A phenylalanine on an exposed strand is the landmark of this site, offering a flat, greasy surface near a helix and loop that carry arginines. It belongs to a peptidase A2 domain-containing protein from a Candidatus Pacearchaeota archaeon, and the binder is a three-helix miniprotein of 74 residues.

Target sequence: MRIPVRVEFFAGGLRPVVTLTIRSEIPHIFGFVNAVIDTGSPTTILGAGDVQRMRISQIQMQKLTGEEKEVNLGGAQIKTRILSEANLSVGEKLNVKIPVQIPVKITKGTPPPSIIGVDFLLEGKLKFLFDPNAKEAYLETSD

Starting binder: NDDDEDLIKYYKQFARHQIVQMGIAGARNFFRSFIKEMLKAIEDLDEEEAEEYRKLAPKVKKIFKKEIKKAKKQ

The predicted pose of the binder on its target:
């Protein structure tokens, strides 16, 4: 089955973008993001703008799994905490449960977008197909 | 403030995408659940943040209703 991914101008360039909902029970987090699929990222990371829009609080941040990690995004080192068990859904057809990194600080200026990394593709057993010349992209599941 | 206008635009776009993905009936049910989950998250917030959520939730609910009505006309 192929799930269409939008190819659009997003976060400063032509990018494959997917709208997904994110759900967690501990802490209670629920919202949505428009995320860039980035095979150059081993992990899935929320952008600081999406954290702000979802109203993820300091109290919720304190309930996240222990260690802060640093991640390099676009040449900047960003501290994150791990939401250890997040459900990421694309429409009704795809649901993937993975850890998600949450940035701990709100940056000034234009925050980076949320990133869907290789961990999402591995856990969902997905192929990612991207033809920027045709402005086409898909997530492909096994039958 | 200006962030509220951006947030409203964001929720309009989200609603449109969900209606396309789920259809009108599916999206209506999903939007109801969405509001419940949004308000449930208040339990993990301080009082100032919780109050912002309480103000936001009816605005989002209104947006969802408007987008459902628009989709019915099409």
């Amino acid at each position: 089955m192929r799930i269409p991914v939008r190819v659009e101008f997003f976060a400063g360039g032509l990018r494959p973008v997917v709208t997904l909902t994110i759900r967690s029970e501990i802490p209670h987090i629920f919202g949505f993001v428009n995320a860039v699929i980035d095979t150059g990222s081993p992990t899935t990371i929320l952008g600081a703008g999406d954290v702000q829009r979802m109203r993820i609080s300091q109290i919720q941040m304190q309930k996240l799994t222990g260690e802060e990690k640093e991640v390099n995004l676009g040449g900047a080192q960003i501290k994150t905490r791990i939401l250890s068990e997040a459900n990421l859904s694309v429409g009704e057809k795809l649901n993937v449960k993975i850890p998600v990194q949450i940035p701990v600080k709100i940056t000034k200026g234009t925050p980076p977008p949320s990133i869907i990394g290789v961990d999402f593709l591995l856990e969902g057993k997905l192929k990612f197909l991207f033809d920027p010349n045709a402005k086409e992209a898909y997530l492909e599941t096994s039958d | 403030n200006d962030d509220d206008e951006d947030l409203i635009k964001y929720y309009k776009q989200f609603a449109r995408h969900q209606i396309v993905q789920m259809g009108i009936a599916g999206a209506r049910n999903f939007f109801r659940s969405f509001i419940k989950e949004m308000l449930k998250a208040i339990e993990d917030l301080d009082e100032e943040e919780a109050e912002e959520y309480r103000k936001l939730a009816p605005k989002v609910k209104k947006i969802f209703k408007k987008e459902i009505k628009k989709a019915k006309k099409q």

Every structure here, and every gain, loss or tie, is computed rather than measured. Each mutant is built on the current lead, the best design so far, and compared with it. Mutations always refer to the binder.

D2M replaces an aspartate near the binder's N-terminus that has no lasting contact with the target. The prediction is a tie. The methionine reaches target R53, but to no evident benefit, and the starting design remains the lead.

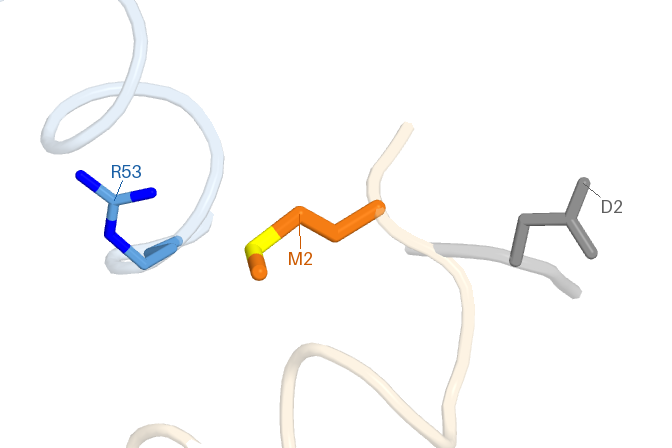
D2M near target R53, with the old binder overlaid on the new pose; in close-ups the old side chain is gray, the new one orange and target residues blue. Throughout, dashed lines are the polar contacts of just the one model drawn; the text follows the consensus of the predictions, so the two can differ.

I42L alters a helix 2 residue that also makes no steady target contact. The score is essentially unchanged. Leucine stays clear of the target too, so this similar side chain probably has little to influence.

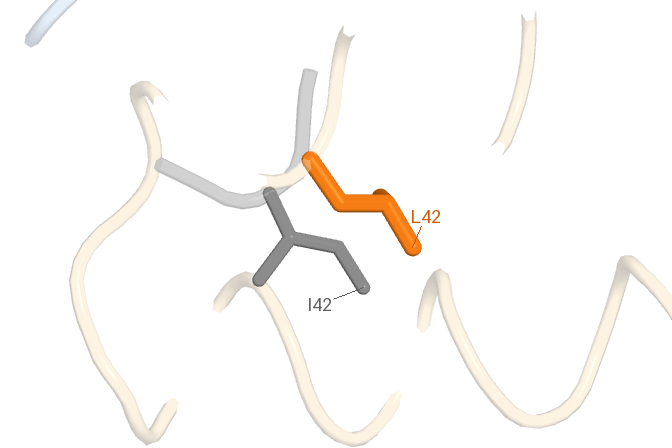
I42L, with no target residue close enough to be drawn.

F34L changes a helix 2 ring that lies across target F30, G31 and F32. This mutation is expected to hurt. The mutant has no reliably modelled pose, so its contacts cannot be read. Glycine leaves room for a ring to lie close to the strand, and leucine may cover that space poorly.

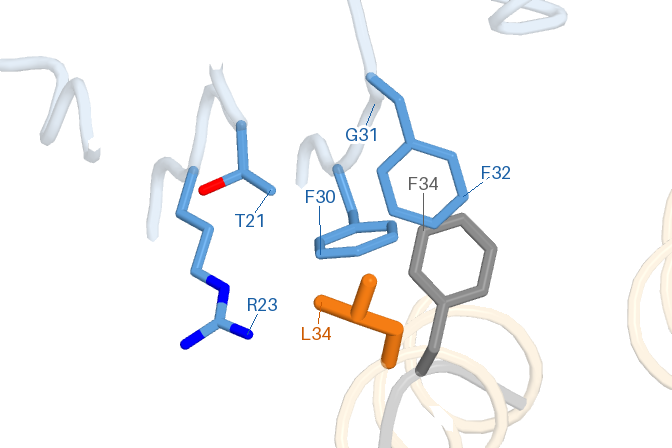
F34L with target T21, R23, F30, G31 and F32.

In helix 3, Y53D removes a tyrosine that rests against target R55 and hydrogen-bonds to the backbone of target M54. The mutant comes out level in the prediction. Aspartate keeps touching R55 and forms a salt bridge with it, perhaps offsetting what is lost.

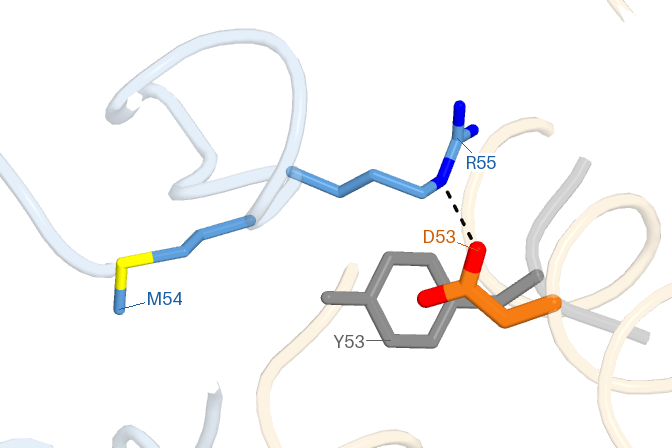
Y53D beside target M54 and R55.

Y53F takes only the hydroxyl from that same tyrosine. The effect is expected to be neutral. The ring still meets target R55, and both substitutions suggest that the bond to M54 is dispensable in this design. Neither is kept.

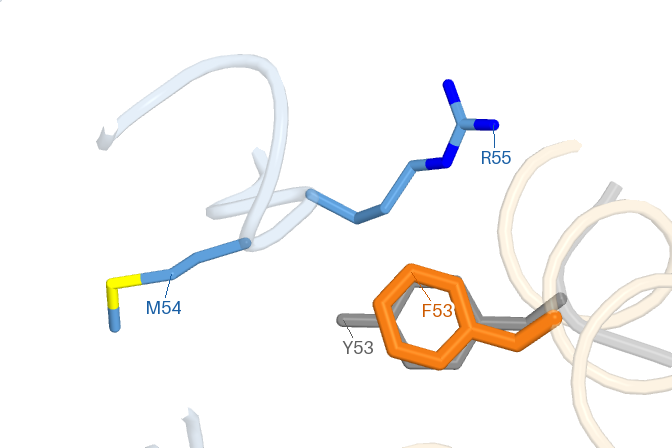
Y53F beside target M54 and R55.

L45K sits in the loop between helices 2 and 3, where leucine leans on target Q60. It comes out far ahead in the prediction and becomes the current lead. Lysine hydrogen-bonds to Q60 and to the target backbone at M54 and R55, while binder Y53 moves its hydrogen bond from the backbone of target M54 to that of target F30. These backbone groups lie where a target helix ends, and such exposed carbonyls likely suit an ammonium group much better than a hydrocarbon.

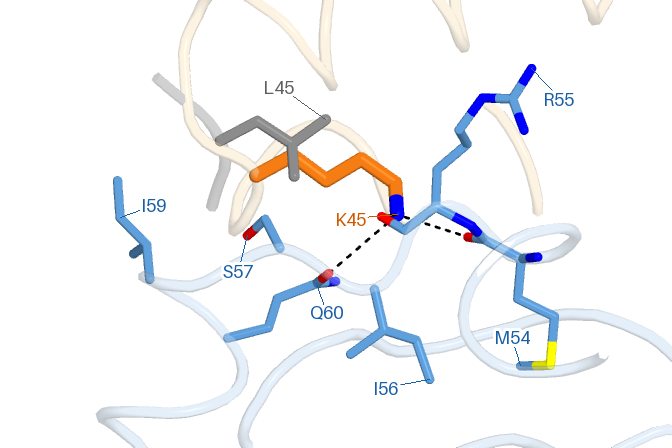
L45K among target M54, R55, I56, S57, I59 and Q60.

Y11W enlarges a helix 1 ring that contacts target F32. By the score, the mutant is inferior. Tryptophan still touches F32, but despite new contacts elsewhere, binder F34 loses that ring and binder A41 loses target I29. The extra bulk may unsettle the neighboring packing.

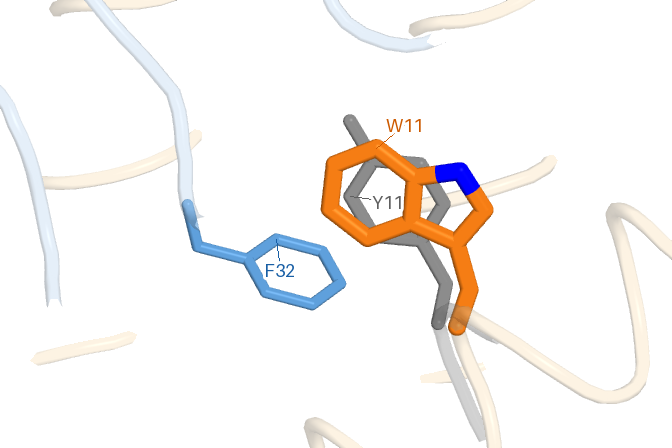
Y11W against target F32.

F30R changes the binder's own F30, which rests on target T21 from helix 2. The mutant falls behind in the prediction. Arginine keeps the contact and adds a hydrogen bond to T21, while binder A41 leaves target I29. One polar bond may be poor compensation for a hydrophobic ring.

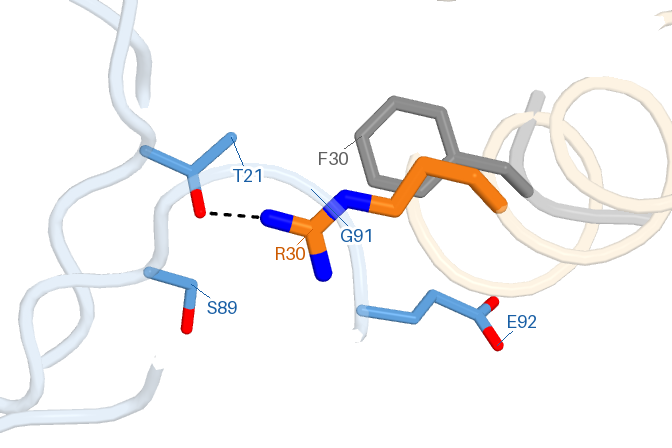
Binder F30R with target T21, S89, G91 and E92.

D2M is now tried on the lead carrying L45K, where the aspartate still has no steady partner. It is expected to help, and the lead becomes D2M/L45K. Methionine again meets target R53. Elsewhere, binder E49 gains a salt bridge to target R55, binder E52 touches that arginine, and binder M22 reaches target E92. The contrast with the earlier tie suggests that a mutation's value can depend on its background.

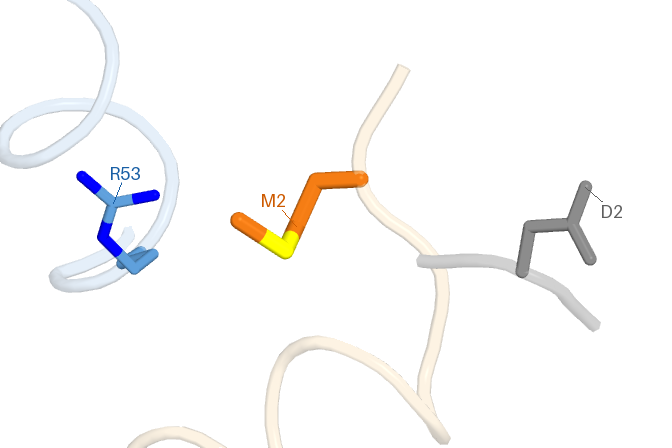
D2M near target R53, with the old binder overlaid on the new pose.

M22H replaces a helix 1 methionine that lies against the target loop at G91 and E92. It is inferior by the score. Histidine touches the same two residues, so the contacts offer no explanation, though a flexible chain may follow the loop better than a rigid ring.

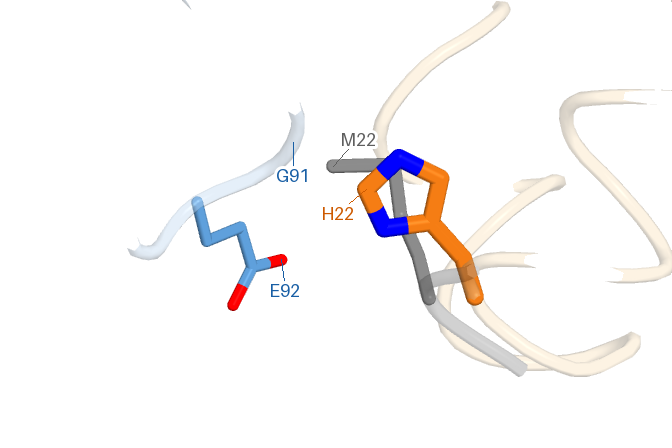
M22H beside target G91 and E92.

Y11H puts a smaller, more polar ring in place of the tyrosine on target F32. The prediction places it far behind. The F32 contact persists, as it does with tryptophan, so tyrosine's particular size and shape may matter more than simply having a ring.

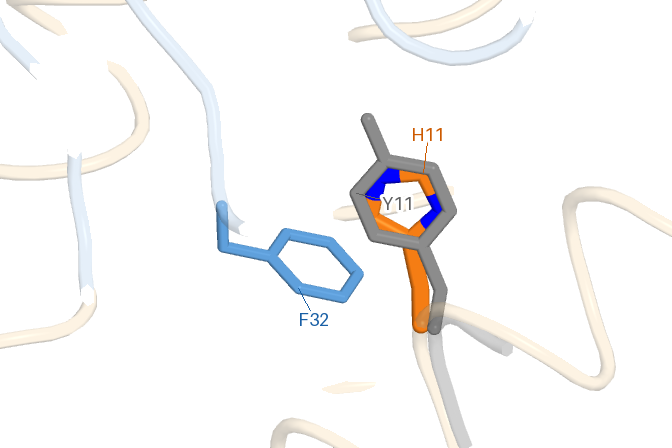
Y11H against target F32.

Q18K changes a helix 1 glutamine that only grazes target T19 and G91. This is expected to hurt badly. Lysine brushes those residues and target T21 without finding a charged partner. Amid other shifts, binder K40 loses its salt bridge to target E25, and binder A41 leaves target I29. An unpaired charge near the strands may be costly.

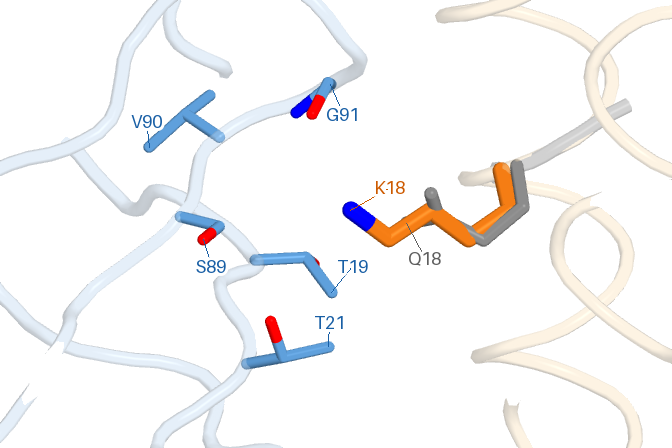
Q18K near target T19, T21, S89, V90 and G91.

D46E lengthens a loop residue that touches target I59 and makes a backbone hydrogen bond with target S57. The mutant comes out behind in the prediction. Glutamate touches both, but the hydrogen bond disappears, as do the links from binder E49 and E52 to target R55. The shorter acid probably holds this loop in a better position.

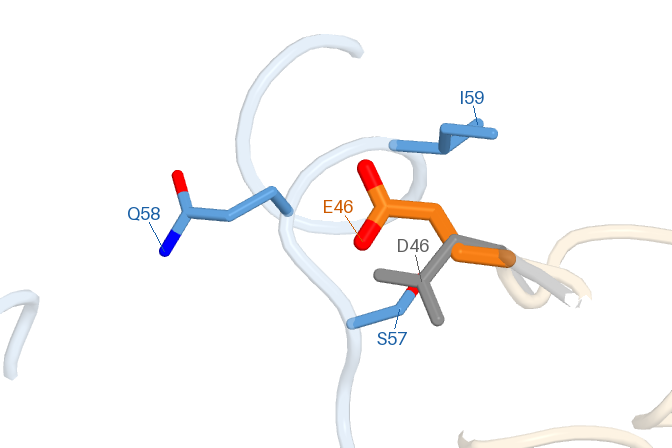
D46E with target S57, Q58 and I59.

A41Q replaces a small helix 2 residue that sits against target I29. The score rates it inferior. Glutamine touches target I29 and F30 and hydrogen-bonds to the F30 backbone and target Q60. However, binder K40 loses target E25 and H28, and binder L7 loses target R53. The larger side chain may make its bonds at the expense of the overall fit.

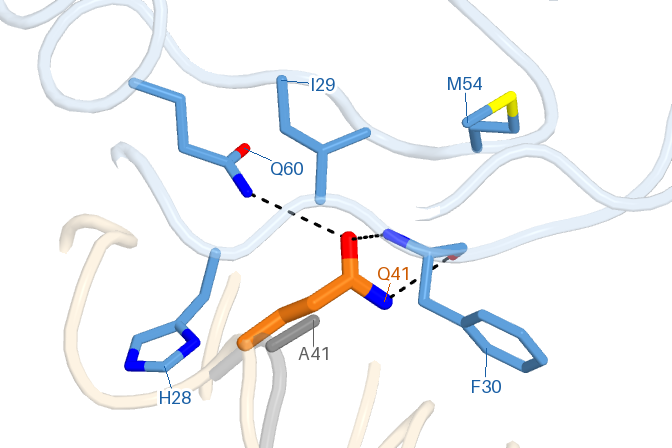
A41Q among target H28, I29, F30, M54 and Q60.

F14L removes a helix 1 ring that spans target T19 and F32. By the score it is far inferior. Leucine keeps F32 but trades T19 for target V33, while binder Q18 and F30 also come to touch F32. The rearrangement suggests that leucine cannot fill the space between the two strands as phenylalanine does.

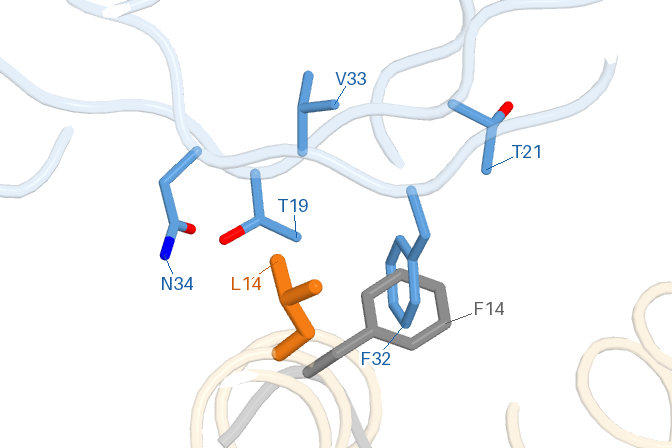
F14L with target T19, T21, F32, V33 and N34.

E52Y exchanges a helix 3 glutamate that lies along target R55. It is expected to hurt. Tyrosine retains that contact, but binder E49 loses target S57 and binder A41 loses target I29. Removing a negative charge beside the arginine is a plausible cause.

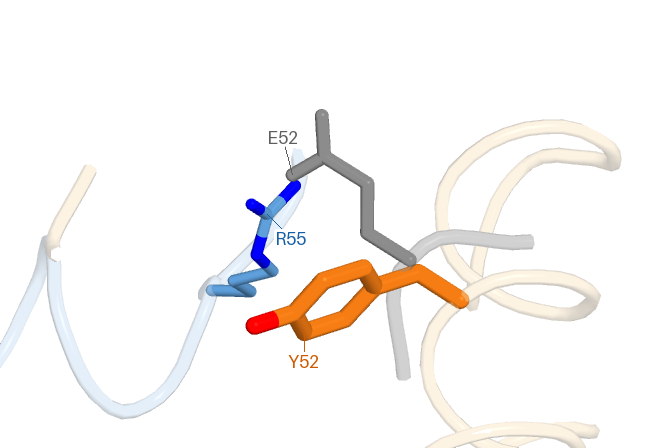
E52Y beside target R55.

Y10Q replaces a helix 1 tyrosine that touches target F32 and R53. It comes out ahead in the prediction and joins the lead. Glutamine gives up F32 and hydrogen-bonds to R53, which binder Y11 now also touches, while binder M22 loses target E92. A slim amide likely complements the arginine and leaves room for the neighboring ring.

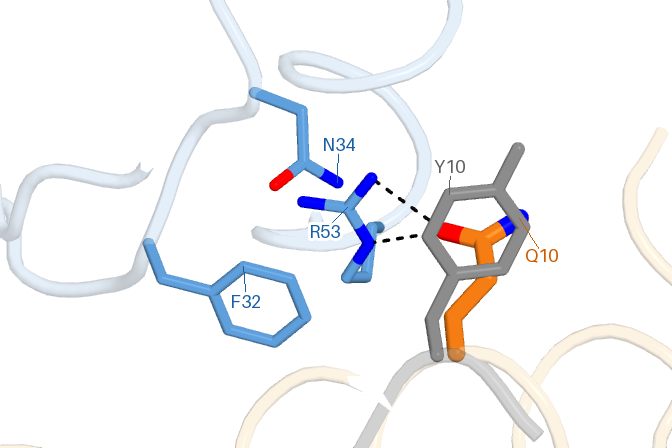
Y10Q with target F32, N34 and R53.

The best design overall is D2M/Y10Q/L45K, which is far superior to the start by the score and has a confidently predicted interface. M2 is not among its steady contacts, so the reason for that mutation's benefit remains uncertain.

Final binder: NMDDEDLIKQYKQFARHQIVQMGIAGARNFFRSFIKEMLKAIEDKDEEEAEEYRKLAPKVKKIFKKEIKKAKKQ

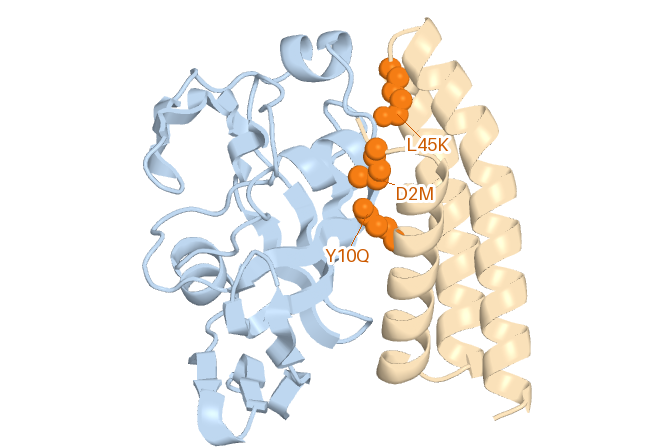
The final complex, with the target pale blue, the binder pale orange and the side chains that differ from the start as orange spheres.

For this target, the predictions favor an aromatic center with well-matched polar edges. Binder Y11, F14, F30 and F34 cover the target strands around T19, T21 and F30 to F32, and every replacement tried for them is expected to hurt. Alongside them, the predictions prefer a small A41 against target I29, an uncharged Q18 and a flexible M22.

At the edges, the largest predicted gain comes from binder K45, which bonds to target Q60 and the backbone of M54 and R55. Binder Q10 suits target R53, the short D46 suits the target loop at S57, and acidic E49 and E52 accompany target R55. Binder positions 42 and 53 tolerate the changes tried, though only in the starting design. The predictions argue against resizing the central rings, putting positive charge against the strands, or enlarging a snug side chain just to add hydrogen bonds.